The target is a bacterial molybdenum cofactor biosynthesis protein.

Target sequence: MQKIKQTIVVEWKHLDKDGTTCDRCAETGNEIRRTLSVLQQECGPKGVEIVLMETLLSANNIGDSNLILINGKPLAELLPNAVSAENSCCSCSDLIGKETCCRTIVRFGMTHEAVPAHFIREAICGVARCC

Starting minibinder sequence: FSKLSKKEKKKLKKKLKKQLSKGLDKLEKEVNKLVPESNKRSLKSTMQNLREDSEDLIDFFVDKDISVEEFAKIASEIAKVYFSRLLELIEN

The two are predicted to dock like this:
Amino acid sequence: MQKIKQTIVVEWKHLDKDGTTCDRCAETGNEIRRTLSVLQQECGPKGVEIVLMETLLSANNIGDSNLILINGKPLAELLPNAVSAENSCCSCSDLIGKETCCRTIVRFGMTHEAVPAHFIREAICGVARCC
Amino acid sequence: FSKLSKKEKKKLKKKLKKQLSKGLDKLEKEVNKLVPESNKRSLKSTMQNLREDSEDLIDFFVDKDISVEEFAKIASEIAKVYFSRLLELIEN
């Protein structure tokens, strides 16, 4: 068993309605799981443990849906030329029965509704210095 | 690009990404000659990030039909970030 020298906690906040989330959150979740699996293989031998923590949100907190934090810092703060933003989310609106917005990430002026895996990878690699 | 069908946009994006990949492969090959052995893994990771940000721009350009001026502005911002990173790998 490898000795753990560093733990990286990836918190992903997303709407949950009876086990379902909106389309952009579902896609972000797929990107997270895929990239964390790869990163654990790359970083584990270097003593880095990567942990996913899902924070399930109700309709009352939907404004935070699709937010990713790495060791407590929002993902956008860990990436050059990135800011957290929001736009209207039809699939979220359908789930909760009213018009609503959820999180996006804007990088280099380009809006990303689903968070690209390479943003997550870049941020973790910068924090953990294992890739 | 607003006049192109979804199928035509998909073909255009694929063609542009293929040309991008050829250019980035050449850049990586030349920069690899300059990078110390200790930084060659970081070079590979840096080039992959550059590729993916550049592919995001191609998608944005074709899908959102942004102007050539806005394309150039975004490309310049990406280039500034990655030029600085590549220089660090060469110098350290």

All structures and effects on binding described here come from computation rather than measurement.

Step 1 makes two substitutions in the binder's second helix, Asn49→Lys and Glu52→Thr, for a large predicted loss against the parent (the best design so far, here the starting one). In the parent, Asn49 grazes target His118 and Glu122, while Glu52 lies against His118 and hydrogen-bonds to it. The variant cannot be placed reliably on the target, so its contacts offer no explanation, and neither substitution can be blamed alone.

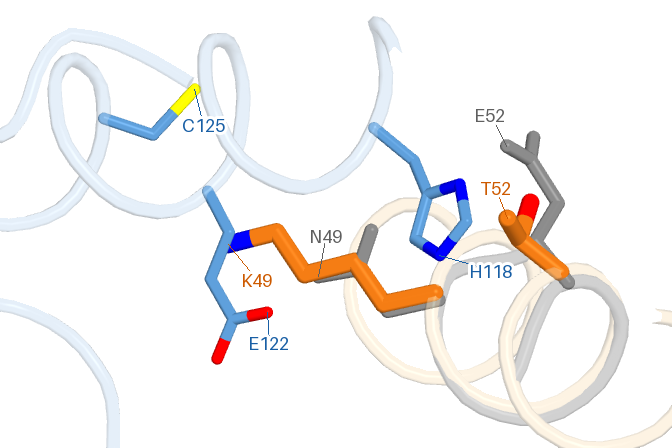
Asn49→Lys and Glu52→Thr laid onto the parent's pose, with old side chains in gray, new ones in orange, and target His118, Glu122 and Cys125 in blue. Dashes in these pictures mark polar contacts in a single prediction; only those that persist from model to model count as bonds in the text.

In step 2, Ile78→Ser in the binder's third helix is predicted to diminish binding sharply. Both side chains touch target Phe108, but serine is small and polar, and probably covers the aromatic ring poorly. Binder Ile74 now reaches that ring too, while binder Asp56 loses contact with target Met110.

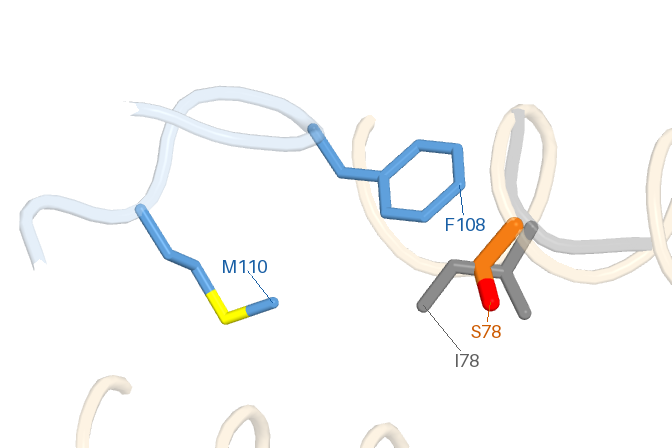
Ile78→Ser beside target Phe108 and Met110.

Step 3 pairs Glu52→Ala with Ile78→Leu and leaves predicted binding about the same, so the parent stays. Alanine still touches target His118, though without the hydrogen bond, and leucine takes over the contact with target Phe108. This suggests that the bond is dispensable and that position 78 accepts another hydrophobic side chain of similar size.

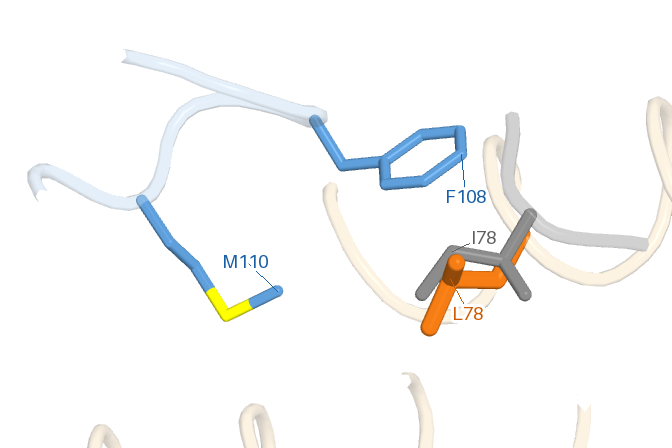
Ile78→Leu beside target Phe108 and Met110.

Step 4, Ser42→Glu with Phe60→Tyr in the second helix, is predicted to boost binding, and both are carried forward. Position 42 has no steady target contact before or after. Tyr60 rests on target Met110 as phenylalanine does, and binder Asp56 shifts its packing from Met110 to target His118. These contacts do not clearly explain the gain or show which substitution supplies it.

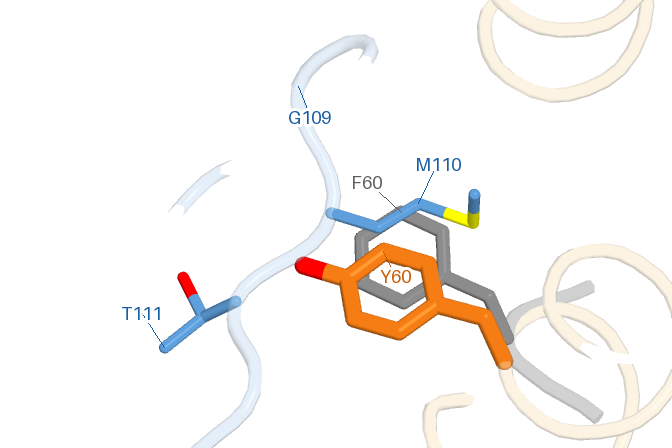
Phe60→Tyr with target Gly109, Met110 and Thr111.

Tyr82→Asn, in step 5, is expected neither to help nor to hurt, and is not kept. This third-helix tyrosine only brushes target Glu122 in the parent, so little seems to be given up when asparagine makes no lasting contact. New contacts elsewhere, including a salt bridge from binder Glu42 to target Arg129, bring no net benefit.

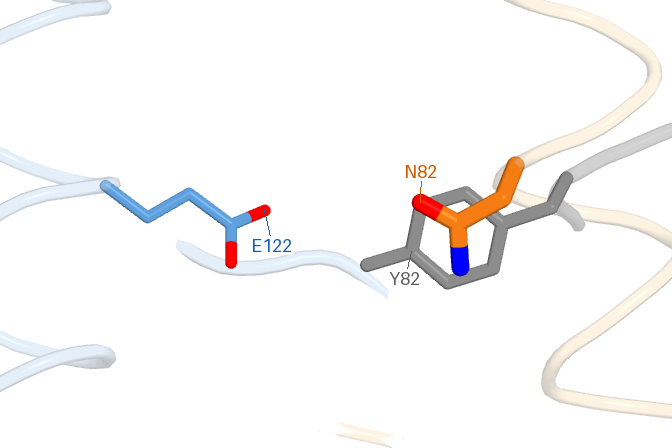
Tyr82→Asn near target Glu122.

Step 6 tries Asp53→Asn in the second helix, a predicted gain that becomes the new parent. The aspartate forms a salt bridge with target Arg107 but also sits close to the negative charge of target Glu122. Asparagine gives up the bridge and keeps the contact with target Phe108, so relief from repulsion plausibly outweighs the lost attraction. Binder Tyr82 now hydrogen-bonds to Arg107 and leans on Phe108, and binder Val81 meets target Pro80, which may also contribute.

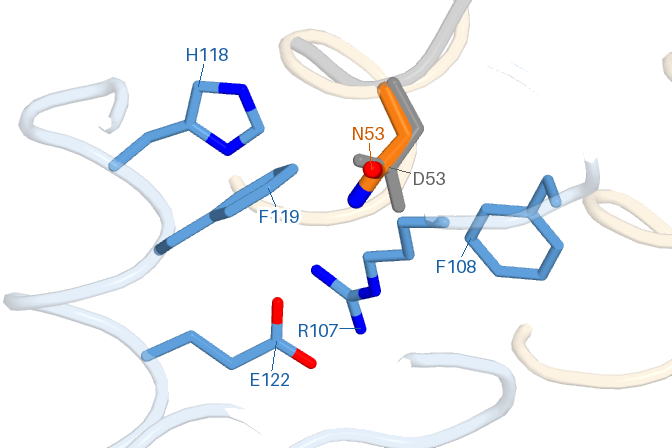
Asp53→Asn among target Arg107, Phe108, His118, Phe119 and Glu122.

In step 7, Arg41→Glu in the second helix makes no appreciable difference to predicted binding, and arginine stays. Arginine lies near the like charge of target Lys46, but touches target Cys131 and hydrogen-bonds to its backbone. Glutamate exchanges those contacts for a salt bridge with Lys46, apparently an even trade.

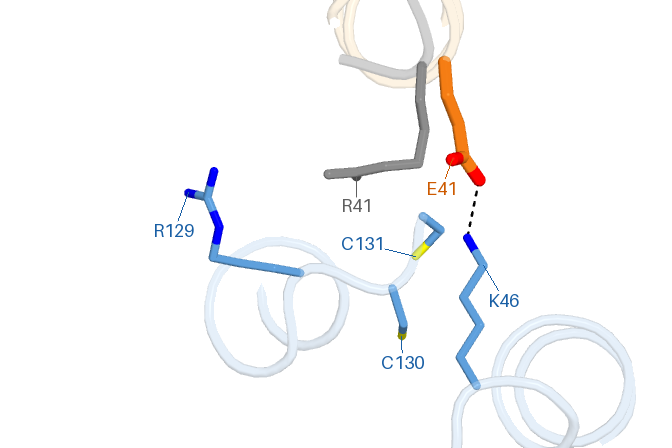
Arg41→Glu with target Lys46, Arg129, Cys130 and Cys131.

Step 8, Tyr82→Asp, is expected to hurt. In this parent the tyrosine hydrogen-bonds to target Arg107 and Glu122 and lies against target Phe108, whereas aspartate holds none of these contacts. The contrast with step 5 may arise because the tyrosine is now more involved in the interface, or because a negative charge is unwelcome near Glu122.

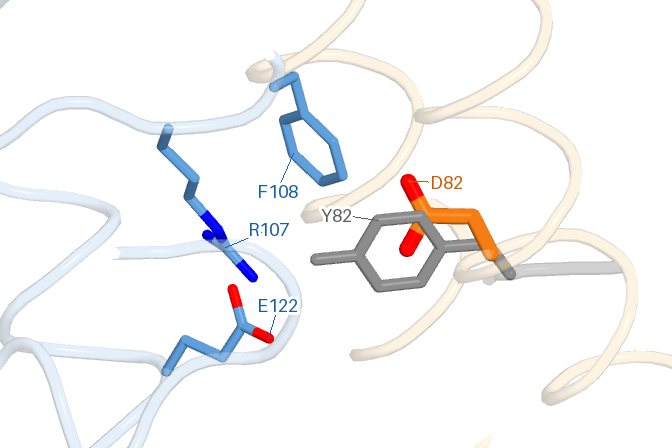
Tyr82→Asp with target Arg107, Phe108 and Glu122.

With Asn53→Ser in step 9, predicted binding holds steady and the parent is retained. Serine trades asparagine's firmer contact with target Phe108 for glancing ones with target Arg107, Phe108, Met110 and His118. A small, neutral side chain seems sufficient here, even without close packing.

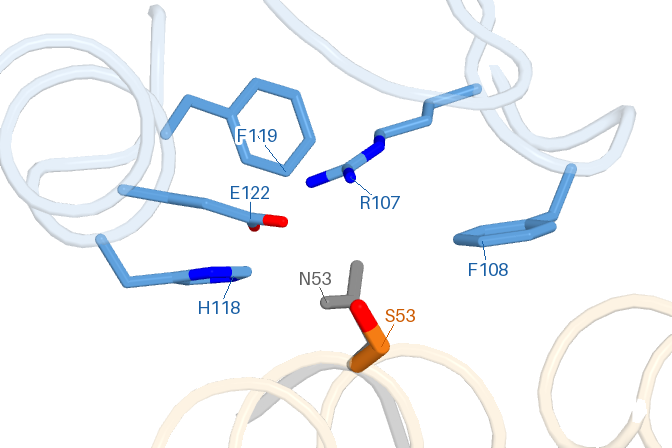
Asn53→Ser among target Arg107, Phe108, His118, Phe119 and Glu122.

Step 10 combines Asn49→Ser and Asn53→His, giving a predicted loss. Serine loosens the contact with target Glu122. Histidine hydrogen-bonds to target Arg107 and Glu122 and presses against Arg107, Phe108, His118 and Phe119. Those extra contacts may reflect crowding rather than a good fit, although the effects of the two substitutions cannot be separated.

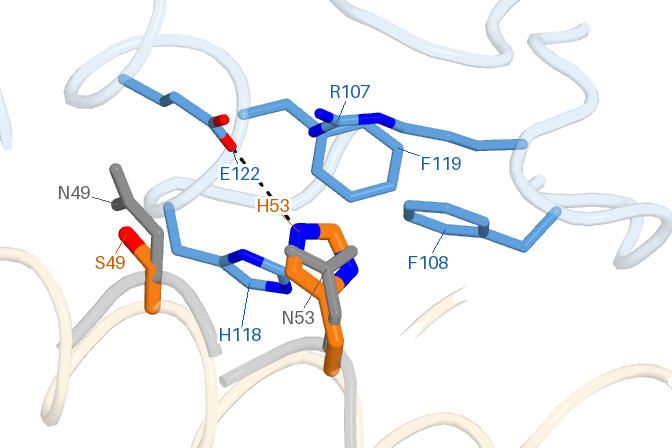
Asn53→His and Asn49→Ser with target Arg107, Phe108, His118, Phe119 and Glu122.

Asn53→Phe, in step 11, is predicted to diminish binding greatly. The ring reaches beyond target Phe108 to Arg107, His118 and Phe119, but other binder residues lose their partners: Asn49 leaves target Glu122, Val81 leaves target Pro80, and Tyr82 no longer hydrogen-bonds to Arg107. A bulky group here probably unsettles the surrounding interface.

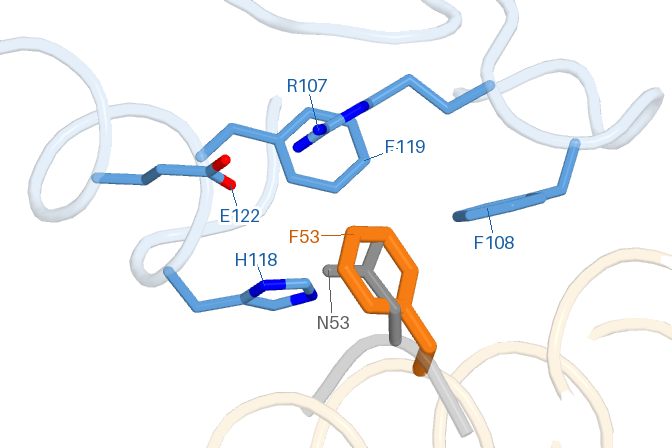
Asn53→Phe among target Arg107, Phe108, His118, Phe119 and Glu122.

In step 12, Glu52→Ser and Tyr82→Asp together are expected to hurt. Serine maintains contact with target His118, while aspartate again forfeits the tyrosine's interactions with target Arg107, Phe108 and Glu122. Since Tyr82→Asp alone gives a similar result in step 8, it is the likelier cause.

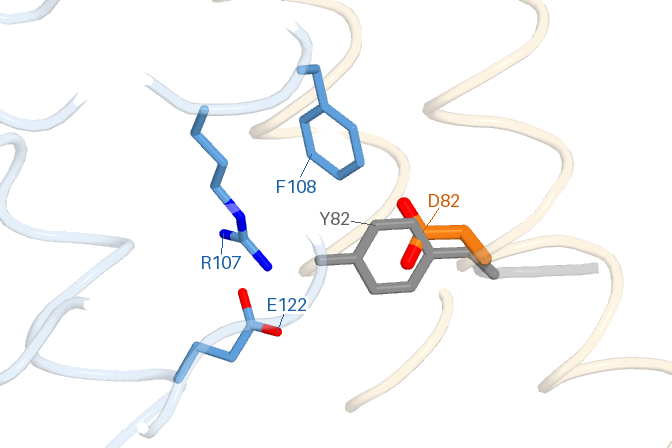
Tyr82→Asp beside target Arg107, Phe108 and Glu122.

Step 13, Glu52→Asp, is predicted to be neutral and is not adopted. The shorter acid keeps both the charge and the contact with target His118, suggesting that glutamate's extra reach is unnecessary.

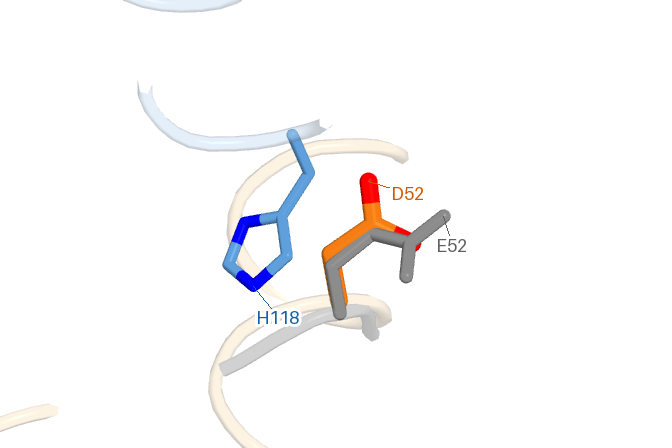
Glu52→Asp next to target His118.

Step 14 introduces Leu57→Phe in the second helix and Val81→Ile in the third, and the result is a predicted loss. Position 57 stays against target Met110. Isoleucine keeps valine's contacts with target Pro80 and Phe108 and adds target Asn81, which also gains a hydrogen bond with binder Glu77. The contacts do not account for the loss, and neither substitution is tested alone.

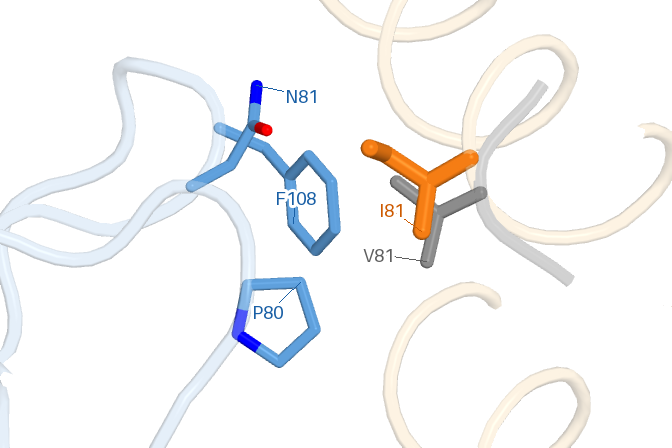
Binder Val81→Ile with target Pro80, Asn81 and Phe108.

Glu52→Leu, in step 15, has little predicted effect, so glutamate remains. Leucine also rests on target His118, although binder Asp56 stops packing against that ring. Position 52 does not appear to need a charge to make this contact.

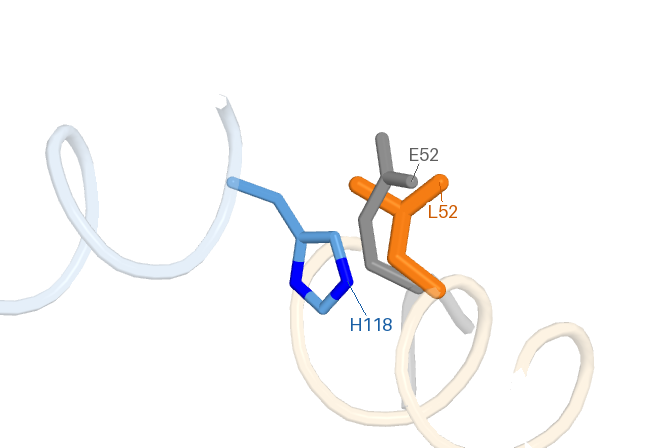
Glu52→Leu next to target His118.

In step 16, Asn53→Tyr brings a large predicted loss. Tyrosine hydrogen-bonds to target Arg107 and Glu122 and touches the same residues as the phenylalanine of step 11. Meanwhile, binder Asn49 and Asp56 lose their packing with target Glu122 and His118 respectively, and binder Tyr82 loses its bond to Arg107. Again, a large ring seems to make its contacts at its neighbors' expense.

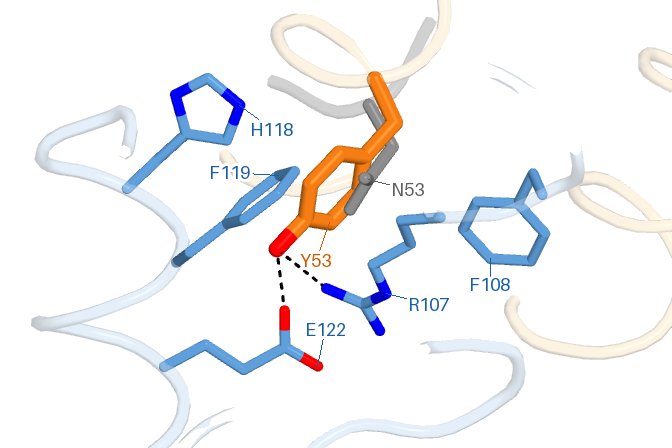
Asn53→Tyr among target Arg107, Phe108, His118, Phe119 and Glu122.

Step 17, Asn49→Thr with Asp56→Asn, is expected to hurt severely. In the parent, Asn49 touches target Glu122, and Asp56 sits against target His112 and His118, hydrogen-bonding to the latter. No dependable bound arrangement emerges for the variant. An acid may suit those histidines better than an amide does, but the change at position 49 could also be responsible.

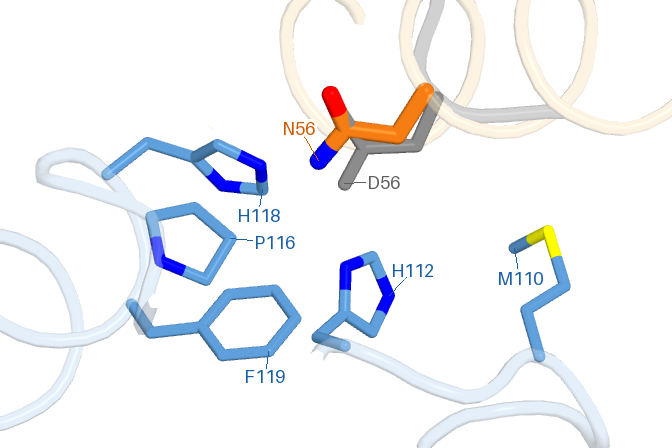
Asp56→Asn laid onto the parent's pose, with target Met110, His112, Pro116, His118 and Phe119.

Val81→Phe, in step 18, leaves predicted binding essentially unchanged and is not kept. The ring preserves valine's contacts with target Pro80 and Phe108. Binder Tyr82 loses its hydrogen bonds to target Arg107 and Glu122, while binder Tyr60 gains one to the backbone of target Thr111 and binder Asp56 meets target Met110. These changes may offset one another, so the Tyr82 bonds do not look indispensable.

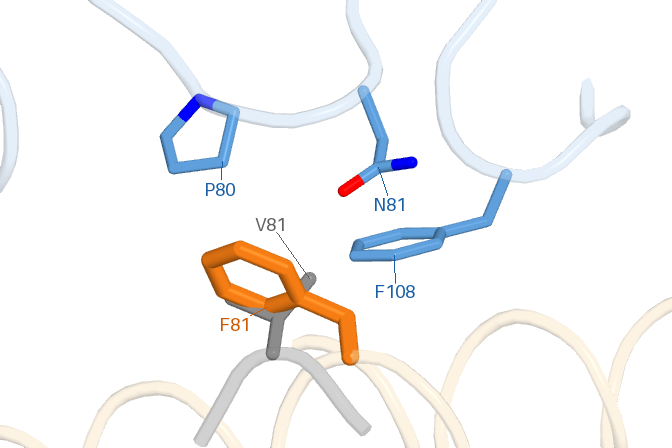
Binder Val81→Phe with target Pro80, Asn81 and Phe108.

Step 19 joins Asn49→Lys to Asn53→Phe, a pair predicted to diminish binding. Lysine only skims target Glu122, and phenylalanine again lodges against target Arg107, Phe108, His118 and Phe119. Binder Tyr82 loses its hydrogen bonds to the target, and binder Val81 parts from target Pro80. The loss is milder than with Asn53→Phe alone, possibly because binder Tyr60 gains packing and a backbone hydrogen bond at target Thr111.

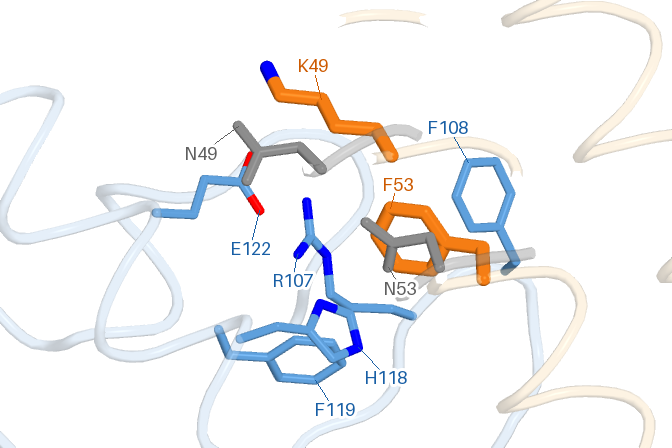
Asn53→Phe and Asn49→Lys with target Arg107, Phe108, His118, Phe119 and Glu122.

The best design overall is the one from step 6, carrying Ser42→Glu, Asp53→Asn and Phe60→Tyr. It shows a large predicted gain over the start, and its interface is modelled with confidence.

Final sequence: FSKLSKKEKKKLKKKLKKQLSKGLDKLEKEVNKLVPESNKRELKSTMQNLRENSEDLIDYFVDKDISVEEFAKIASEIAKVYFSRLLELIEN

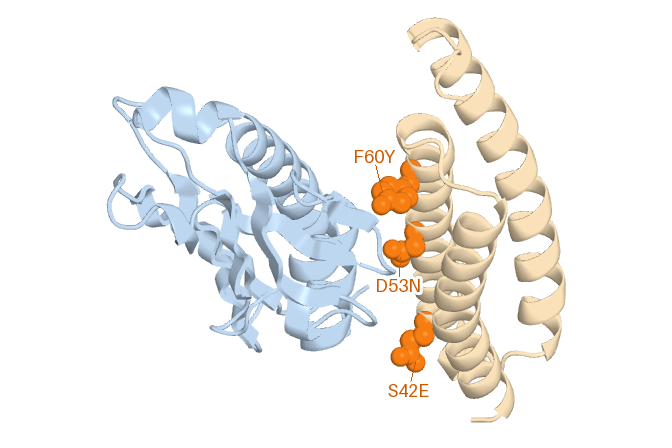
The final complex, with the target in pale blue, the binder in pale orange, and side chains that differ from the start as orange spheres.

The predictions favor a binder that covers target Phe108 and Met110 with hydrophobic side chains from two helices. Binder Leu57, Tyr60 and Ile74 meet Met110, while Ile78, Val81 and Tyr82 meet Phe108. Position 78 does well with isoleucine, appears to accept leucine and fares badly with serine. Position 81 takes valine or phenylalanine, but Phe57 combined with Ile81 is disfavored. Tyr60 is favored together with Glu42, which forms a salt bridge with target Arg129 in the final model, though their separate contributions are unknown.

Beside target Arg107 and Glu122, the predictions favor a small, uncharged polar residue at binder position 53, either asparagine or serine, with tyrosine at 82. Aspartate at either position and bulky rings at 53 are best avoided, however many contacts a ring adds. Binder Asp56, against target His112 and His118, and binder Asn49, against target Glu122, are safest left alone: every variant that changes them is a predicted loss, although each also carries a second substitution. There is more freedom at binder position 41, which takes arginine or glutamate, and at 52, where acidic and nonpolar side chains give similar predicted binding.